Client: My target is a DUF4325 domain-containing protein from Bacteroidota: MIHLKVKDVIGTNLAVSTENGEKVYKEIEKNLNQGETVILDFYDISLIITAFLNAAIGSLFRDQKYTTKFLNENVLLKNIDSSDTQLFIEVINRAKEYFANKDFIDKNNQDSIYGKD

The starting binder is a nanobody: QVQLQESGGGLVQPGGSLRLSCAASGRTDSDTVAGWFRQAPGKGREFVASILLRKGDTDYTDSVKGRFTISRDNAKNTMYLQMNNLKPEDTATYYCARATGLGIIDNPRFYQHWGQGTQVTVSS

Modelled complex:
């Protein structure tokens, strides 16, 4: 298991840009392709926004190189401040729903359709 | 439905050992992560340890590293916490939990299934 400290990957405690999100995505992809499980550590990150999370984590689902099952088993998160928990839930669940079940997104009245795969 | 049952808690002197067990029943084949949390009176649930159920990779909170060992036996759907060199600060109700999906391993909100808890008391 590879422990990626987000602050070390992006060089700042501000997780607020798509560019820095893409740096994290590339580090995750690199380690997954080497057969490693990845834990993303948000220790000492003071600000996180949706644009960053979509680029870092949402892109893993979007690039279609990985199944949802594979990502669920090989990408873990740690040290997320309680004030950011809902932001992570929404980004992750939307990414799973949108890319794993594209044909079912047109049923749009089911906000709770969070991917079981 | 997944059902979790902890056992193995008790009263122990400082420096002593306990082994907690968490037996899972029901549909567990989609679970990816299992963990132990603990709660002292008047405090929230805090992360103790986690294990990836398929690969066996582990993580621990700093205060228990080197003293506690999480393990699992997937054939028995059972997870364990070996607790050595127990301290009064380890006194709490210990809960096992299991999660599906991409998880925040140290946040109790991301675990879908919980046991009822077992008391560990470290006192002379």

Where do they meet?

Consultant: Every structure and binding outcome here is computed rather than measured. With each chain numbered sequentially, binder CDR3 runs along the target strand Val75 to Lys78, and its Gly103 and Ile105 form backbone hydrogen bonds with target Leu77. Binder Leu102 nestles among target Phe61, Val75, Leu77 and Ile92. CDR2 covers the area around target Met1, Thr37 and Leu76, while CDR1 touches target Asn72.

Client: With that binder as the reference, what does R109S in CDR3 do?

Consultant: Computed binding is about the same, so the reference stays. Arg109 rests against target Thr85, while serine finds no lasting partner, suggesting that this contact is dispensable.

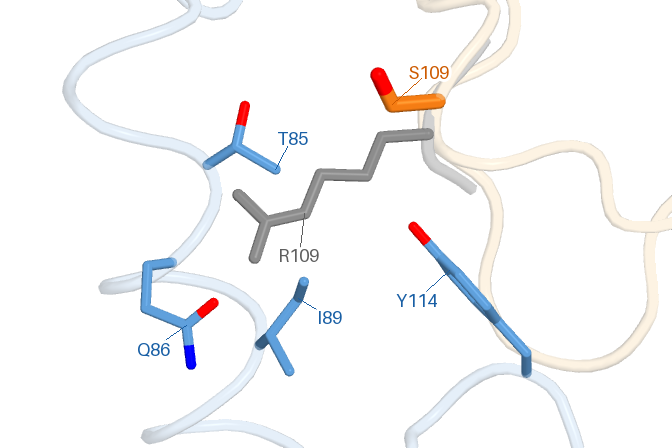
R109S, with the old side chain in gray, the new one in orange, and target Thr85, Gln86, Ile89 and Tyr114 in blue. In every panel, a dashed line is a polar contact in that particular model; only those that persist from model to model count as bonds in the text.

Client: What about I104V, also in CDR3?

Consultant: The variant performs comparably in silico and is not adopted. Valine is one carbon smaller than isoleucine but keeps the hydrophobic contacts with target Leu77 and Ile80.

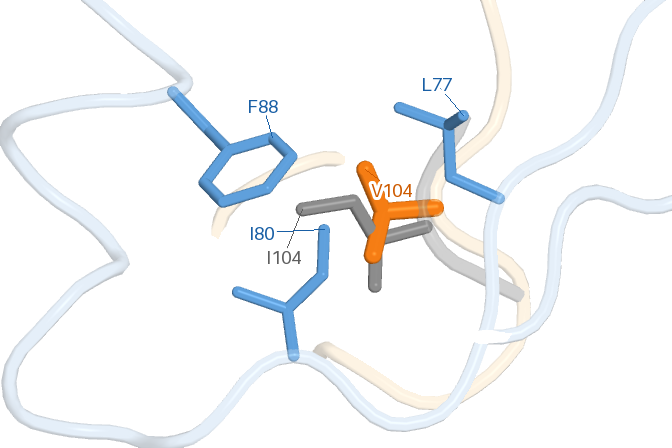
I104V with target Leu77, Ile80 and Phe88.

Client: And D106N, further along that loop?

Consultant: Computed binding goes down. Both residues lie against target Lys78 and hydrogen-bond to the backbone of target Asn79, and asparagine adds another bond to Asn79. Losing the negative charge beside the lysine may cost more than that bond returns.

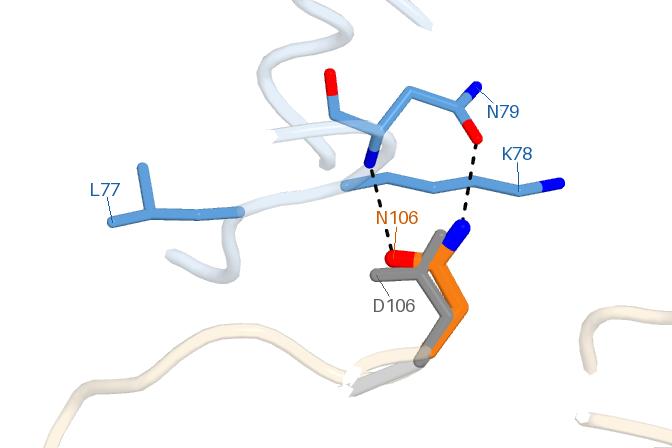
D106N with target Leu77, Lys78 and Asn79.

Client: How does L52D in CDR2 fare?

Consultant: It is predicted to destabilize the complex severely. Leu52 sits against target Thr37 and Leu76, whereas the variant cannot be placed reliably on the target. A likely cause is the cost of burying a charge against a largely nonpolar patch.

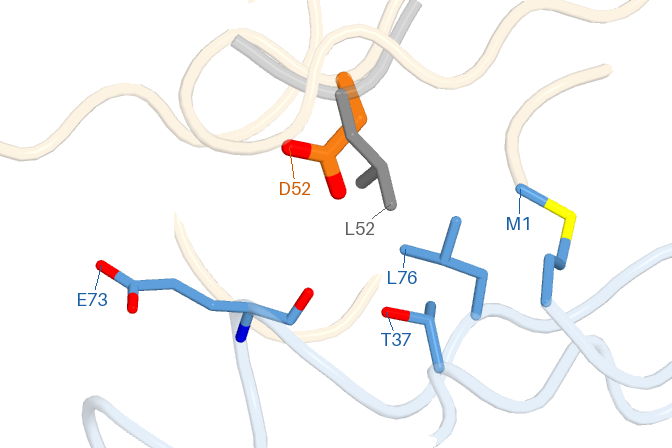
L52D with target Met1, Thr37, Glu73 and Leu76.

Client: What happens with D57S, in the same loop?

Consultant: The modelled interface deteriorates. Serine keeps aspartate's contact with target Met1, but binder Thr32 loses its contact with target Asn72. Aspartate's charge or reach may help seat the binder, although the local contact does not show how.

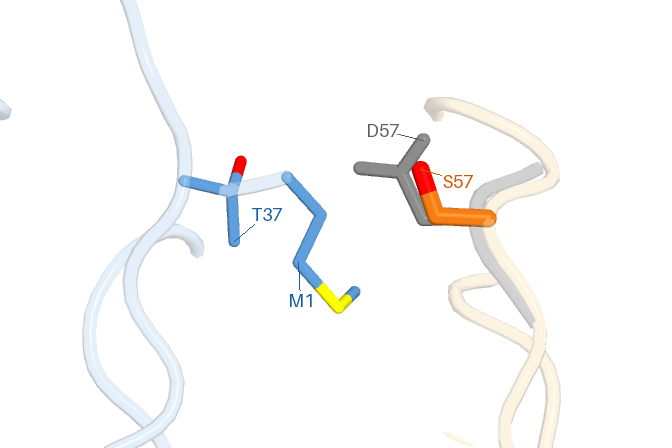
D57S with target Met1 and Thr37.

Client: Back in CDR3, what about R109K?

Consultant: Predicted stability is essentially unchanged, and Arg109 stays. Lysine preserves the positive charge but loses steady contact with target Thr85. Taken with serine, this suggests that neither the charge nor the contact matters much.

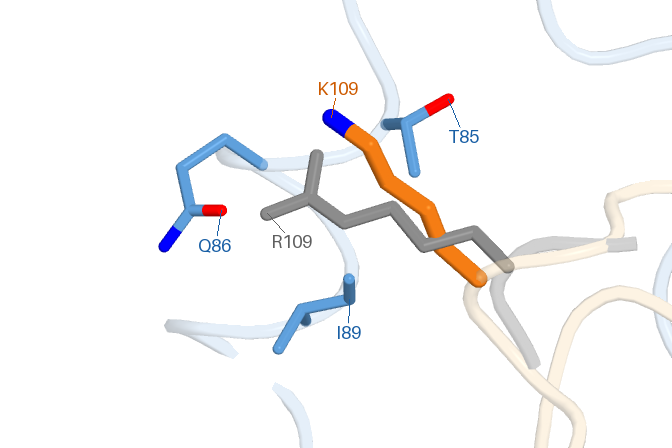
R109K with target Thr85, Gln86 and Ile89.

Client: What does I104L do?

Consultant: Computed binding drops sharply. Isoleucine's fit against target Leu77 and Ile80 gives way to an uncertain binding arrangement. Isoleucine and valine both branch at the beta carbon, next to the backbone, which favors an extended strand. Leucine branches further out, so shape probably matters as well as hydrophobicity.

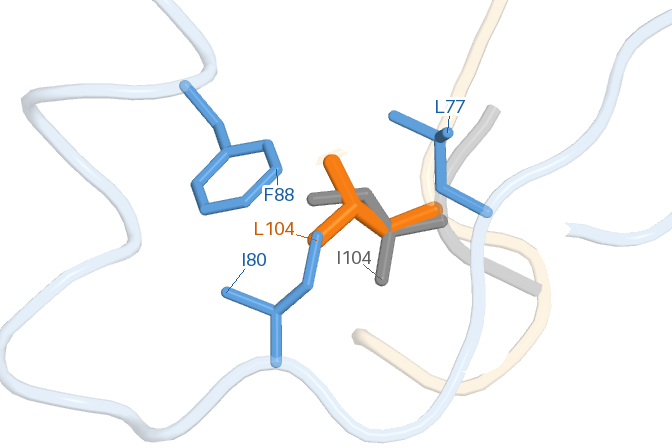
I104L with target Leu77, Ile80 and Phe88.

Client: And an aromatic replacement there, I104Y?

Consultant: It underperforms in silico by a wide margin. No dependable model emerges to show what replaces the contacts with target Leu77 and Ile80. Tyrosine is bulky and lacks beta branching, which fits the same inference.

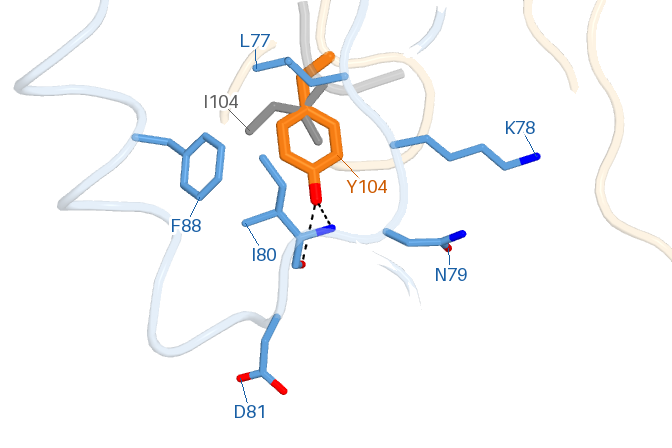
I104Y with target Leu77 through Asp81, and Phe88.

Client: How about N107S in CDR3?

Consultant: The modelled interface holds about level, leaving the reference in place. Asn107 hydrogen-bonds to target Thr85, which the shorter serine only grazes. That bond appears to contribute little.

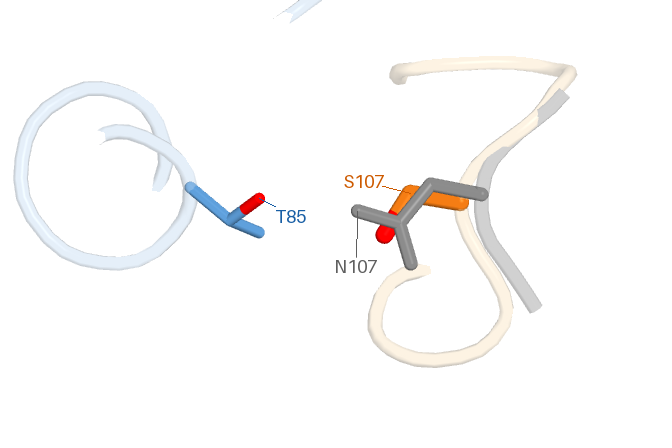
N107S with target Thr85.

Client: In CDR1, what comes of T32Y?

Consultant: Computed binding hardly moves, so Thr32 is retained. Threonine touches target Asn72, and tyrosine also reaches target Lys69 and Glu73. Broader contact with these polar residues brings no evident benefit.

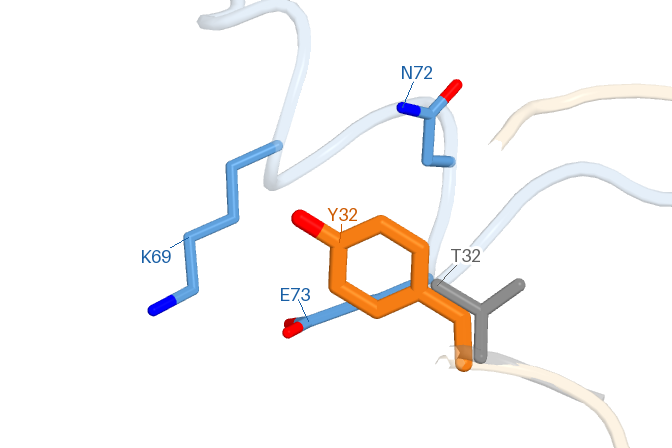
T32Y with target Lys69, Asn72 and Glu73.

Client: What about T58A in CDR2?

Consultant: This variant outperforms the reference in silico and takes its place. Threonine and alanine both merely brush target Met1, so the contacts do not explain the gain.

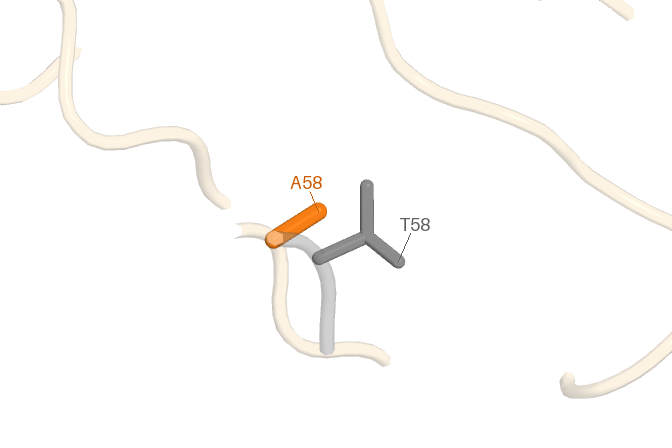
T58A, with no target residue close enough to be drawn.

Client: With Ala58 carried forward, what does L52S do?

Consultant: It is predicted to destabilize the complex. Leucine's contacts with target Thr37 and Leu76 disappear, and serine forms no consistent ones. It probably offers too little nonpolar surface for this patch.

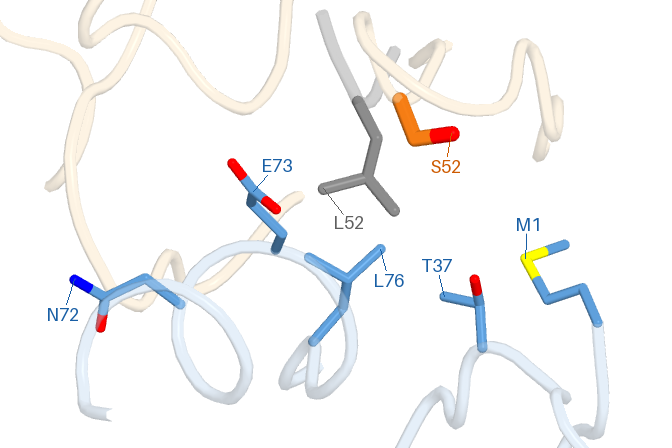
L52S with target Met1, Thr37, Asn72, Glu73 and Leu76.

Client: And D57Y?

Consultant: The variant underperforms in silico. In the current reference, Asp57 touches target Met1 and hydrogen-bonds to target Thr37. Tyrosine keeps Met1 and reaches target Ile39, but gives up the bond. Elsewhere, binder Lys55 gains a hydrogen bond to Thr37, binder Asp59 loses contact with Ile39, and binder Arg54 is no longer near the like charge of target Lys69. With serine also falling short, the position seems to prefer aspartate, though these shifts blur the cause.

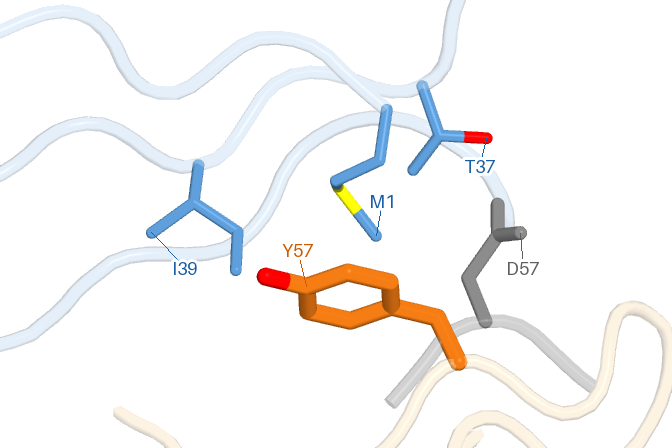
D57Y with target Met1, Thr37 and Ile39.

Client: How does L52T compare?

Consultant: The modelled interface improves, making L52T/T58A the reference. Threonine only skims target Thr37 and Leu76, where leucine makes fuller contact. Meanwhile, binder Leu102 gains packing against target Asn72, and binder Arg109 loses a hydrogen bond to target Gln86. Threonine may let CDR3 settle differently while offering the patch a methyl group that serine and aspartate lack.

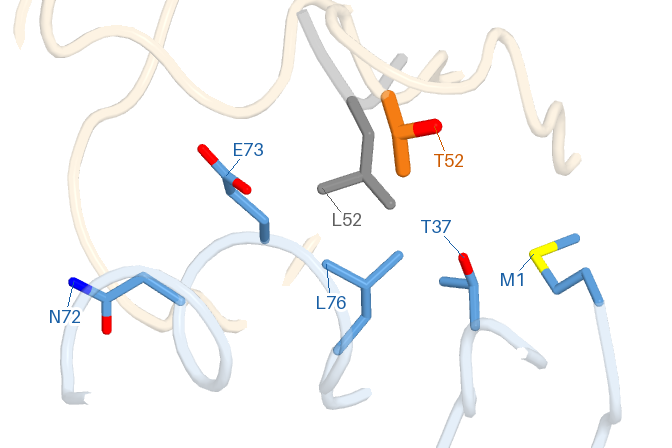
L52T with target Met1, Thr37, Asn72, Glu73 and Leu76.

Client: On that reference, what about G103V in CDR3?

Consultant: Computed binding goes up, and Val103 joins the reference. The backbone hydrogen bond with target Leu77 persists, and no new contact appears. Valine may restrict the flexible loop to the extended shape needed for strand pairing.

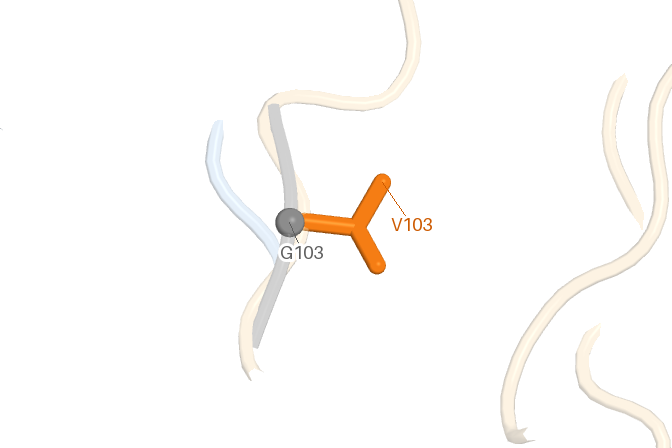
G103V, with no target residue near enough to be shown.

Client: And I105F, in the same stretch?

Consultant: The modelled interface deteriorates greatly, so Ile105 stays. Phenylalanine retains the contacts with target Leu76 and Lys78 and the backbone bond to target Leu77, and adds packing against target Ile39 and Leu77. Those contacts alone do not explain the loss. The ring may crowd the site, or beta branching may matter here too.

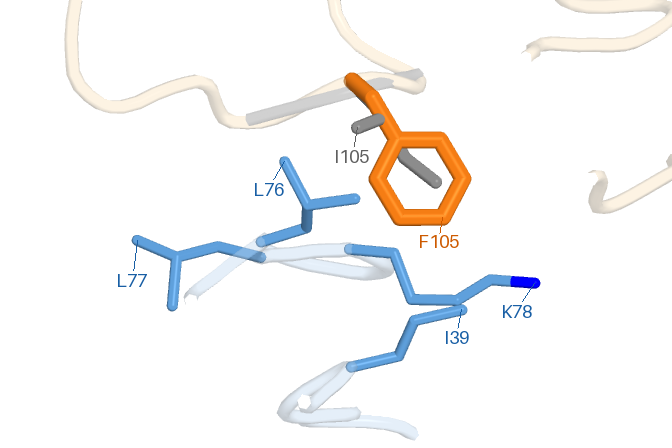
I105F with target Ile39, Leu76, Leu77 and Lys78.

Client: Which design is best overall?

Consultant: L52T/T58A/G103V, which far outperforms the starting nanobody in silico and has a confidently predicted interface: QVQLQESGGGLVQPGGSLRLSCAASGRTDSDTVAGWFRQAPGKGREFVASITLRKGDADYTDSVKGRFTISRDNAKNTMYLQMNNLKPEDTATYYCARATGLVIIDNPRFYQHWGQGTQVTVSS

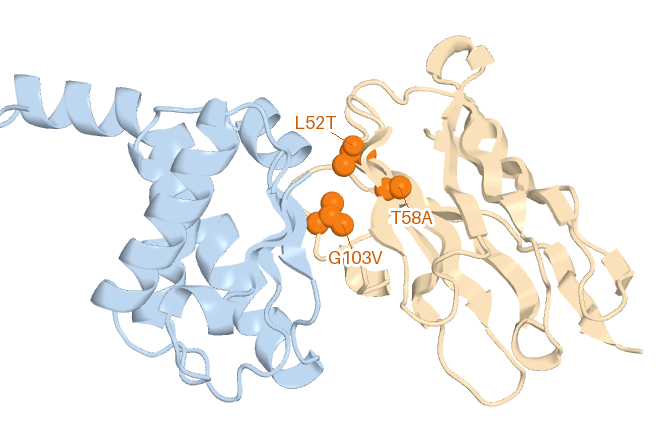
The whole final complex, with the target in pale blue, the binder in pale orange, and the L52T/T58A/G103V side chains as orange spheres.

Client: What does this target want from a binder?

Consultant: The predictions favor a CDR3 that pairs with the backbone of target Leu77 through binder positions 103 and 105, with beta-branched hydrophobic residues along that stretch: Val103, isoleucine or valine at 104, and Ile105. On one side, binder Leu102 occupies the hydrophobic patch around target Phe61 and Ile92, though no variant tests it. On the other, binder Asp106 is preferred to its neutral counterpart beside target Lys78.

In CDR2, they favor a compact threonine at 52, which rests against target Leu76 in the final model, aspartate at 57 near target Met1 and Thr37, and alanine at 58. Binder Asp59 forms a salt bridge with target Lys78 but is also untested. Binder positions 32, 107 and 109 tolerate the replacements tried.

The predictions argue against aspartate or serine at binder position 52, serine or tyrosine at 57, leucine or tyrosine at 104, and phenylalanine at 105. At this site, side chains that suit the paired strand appear to count for more than larger ones that simply touch more of the target.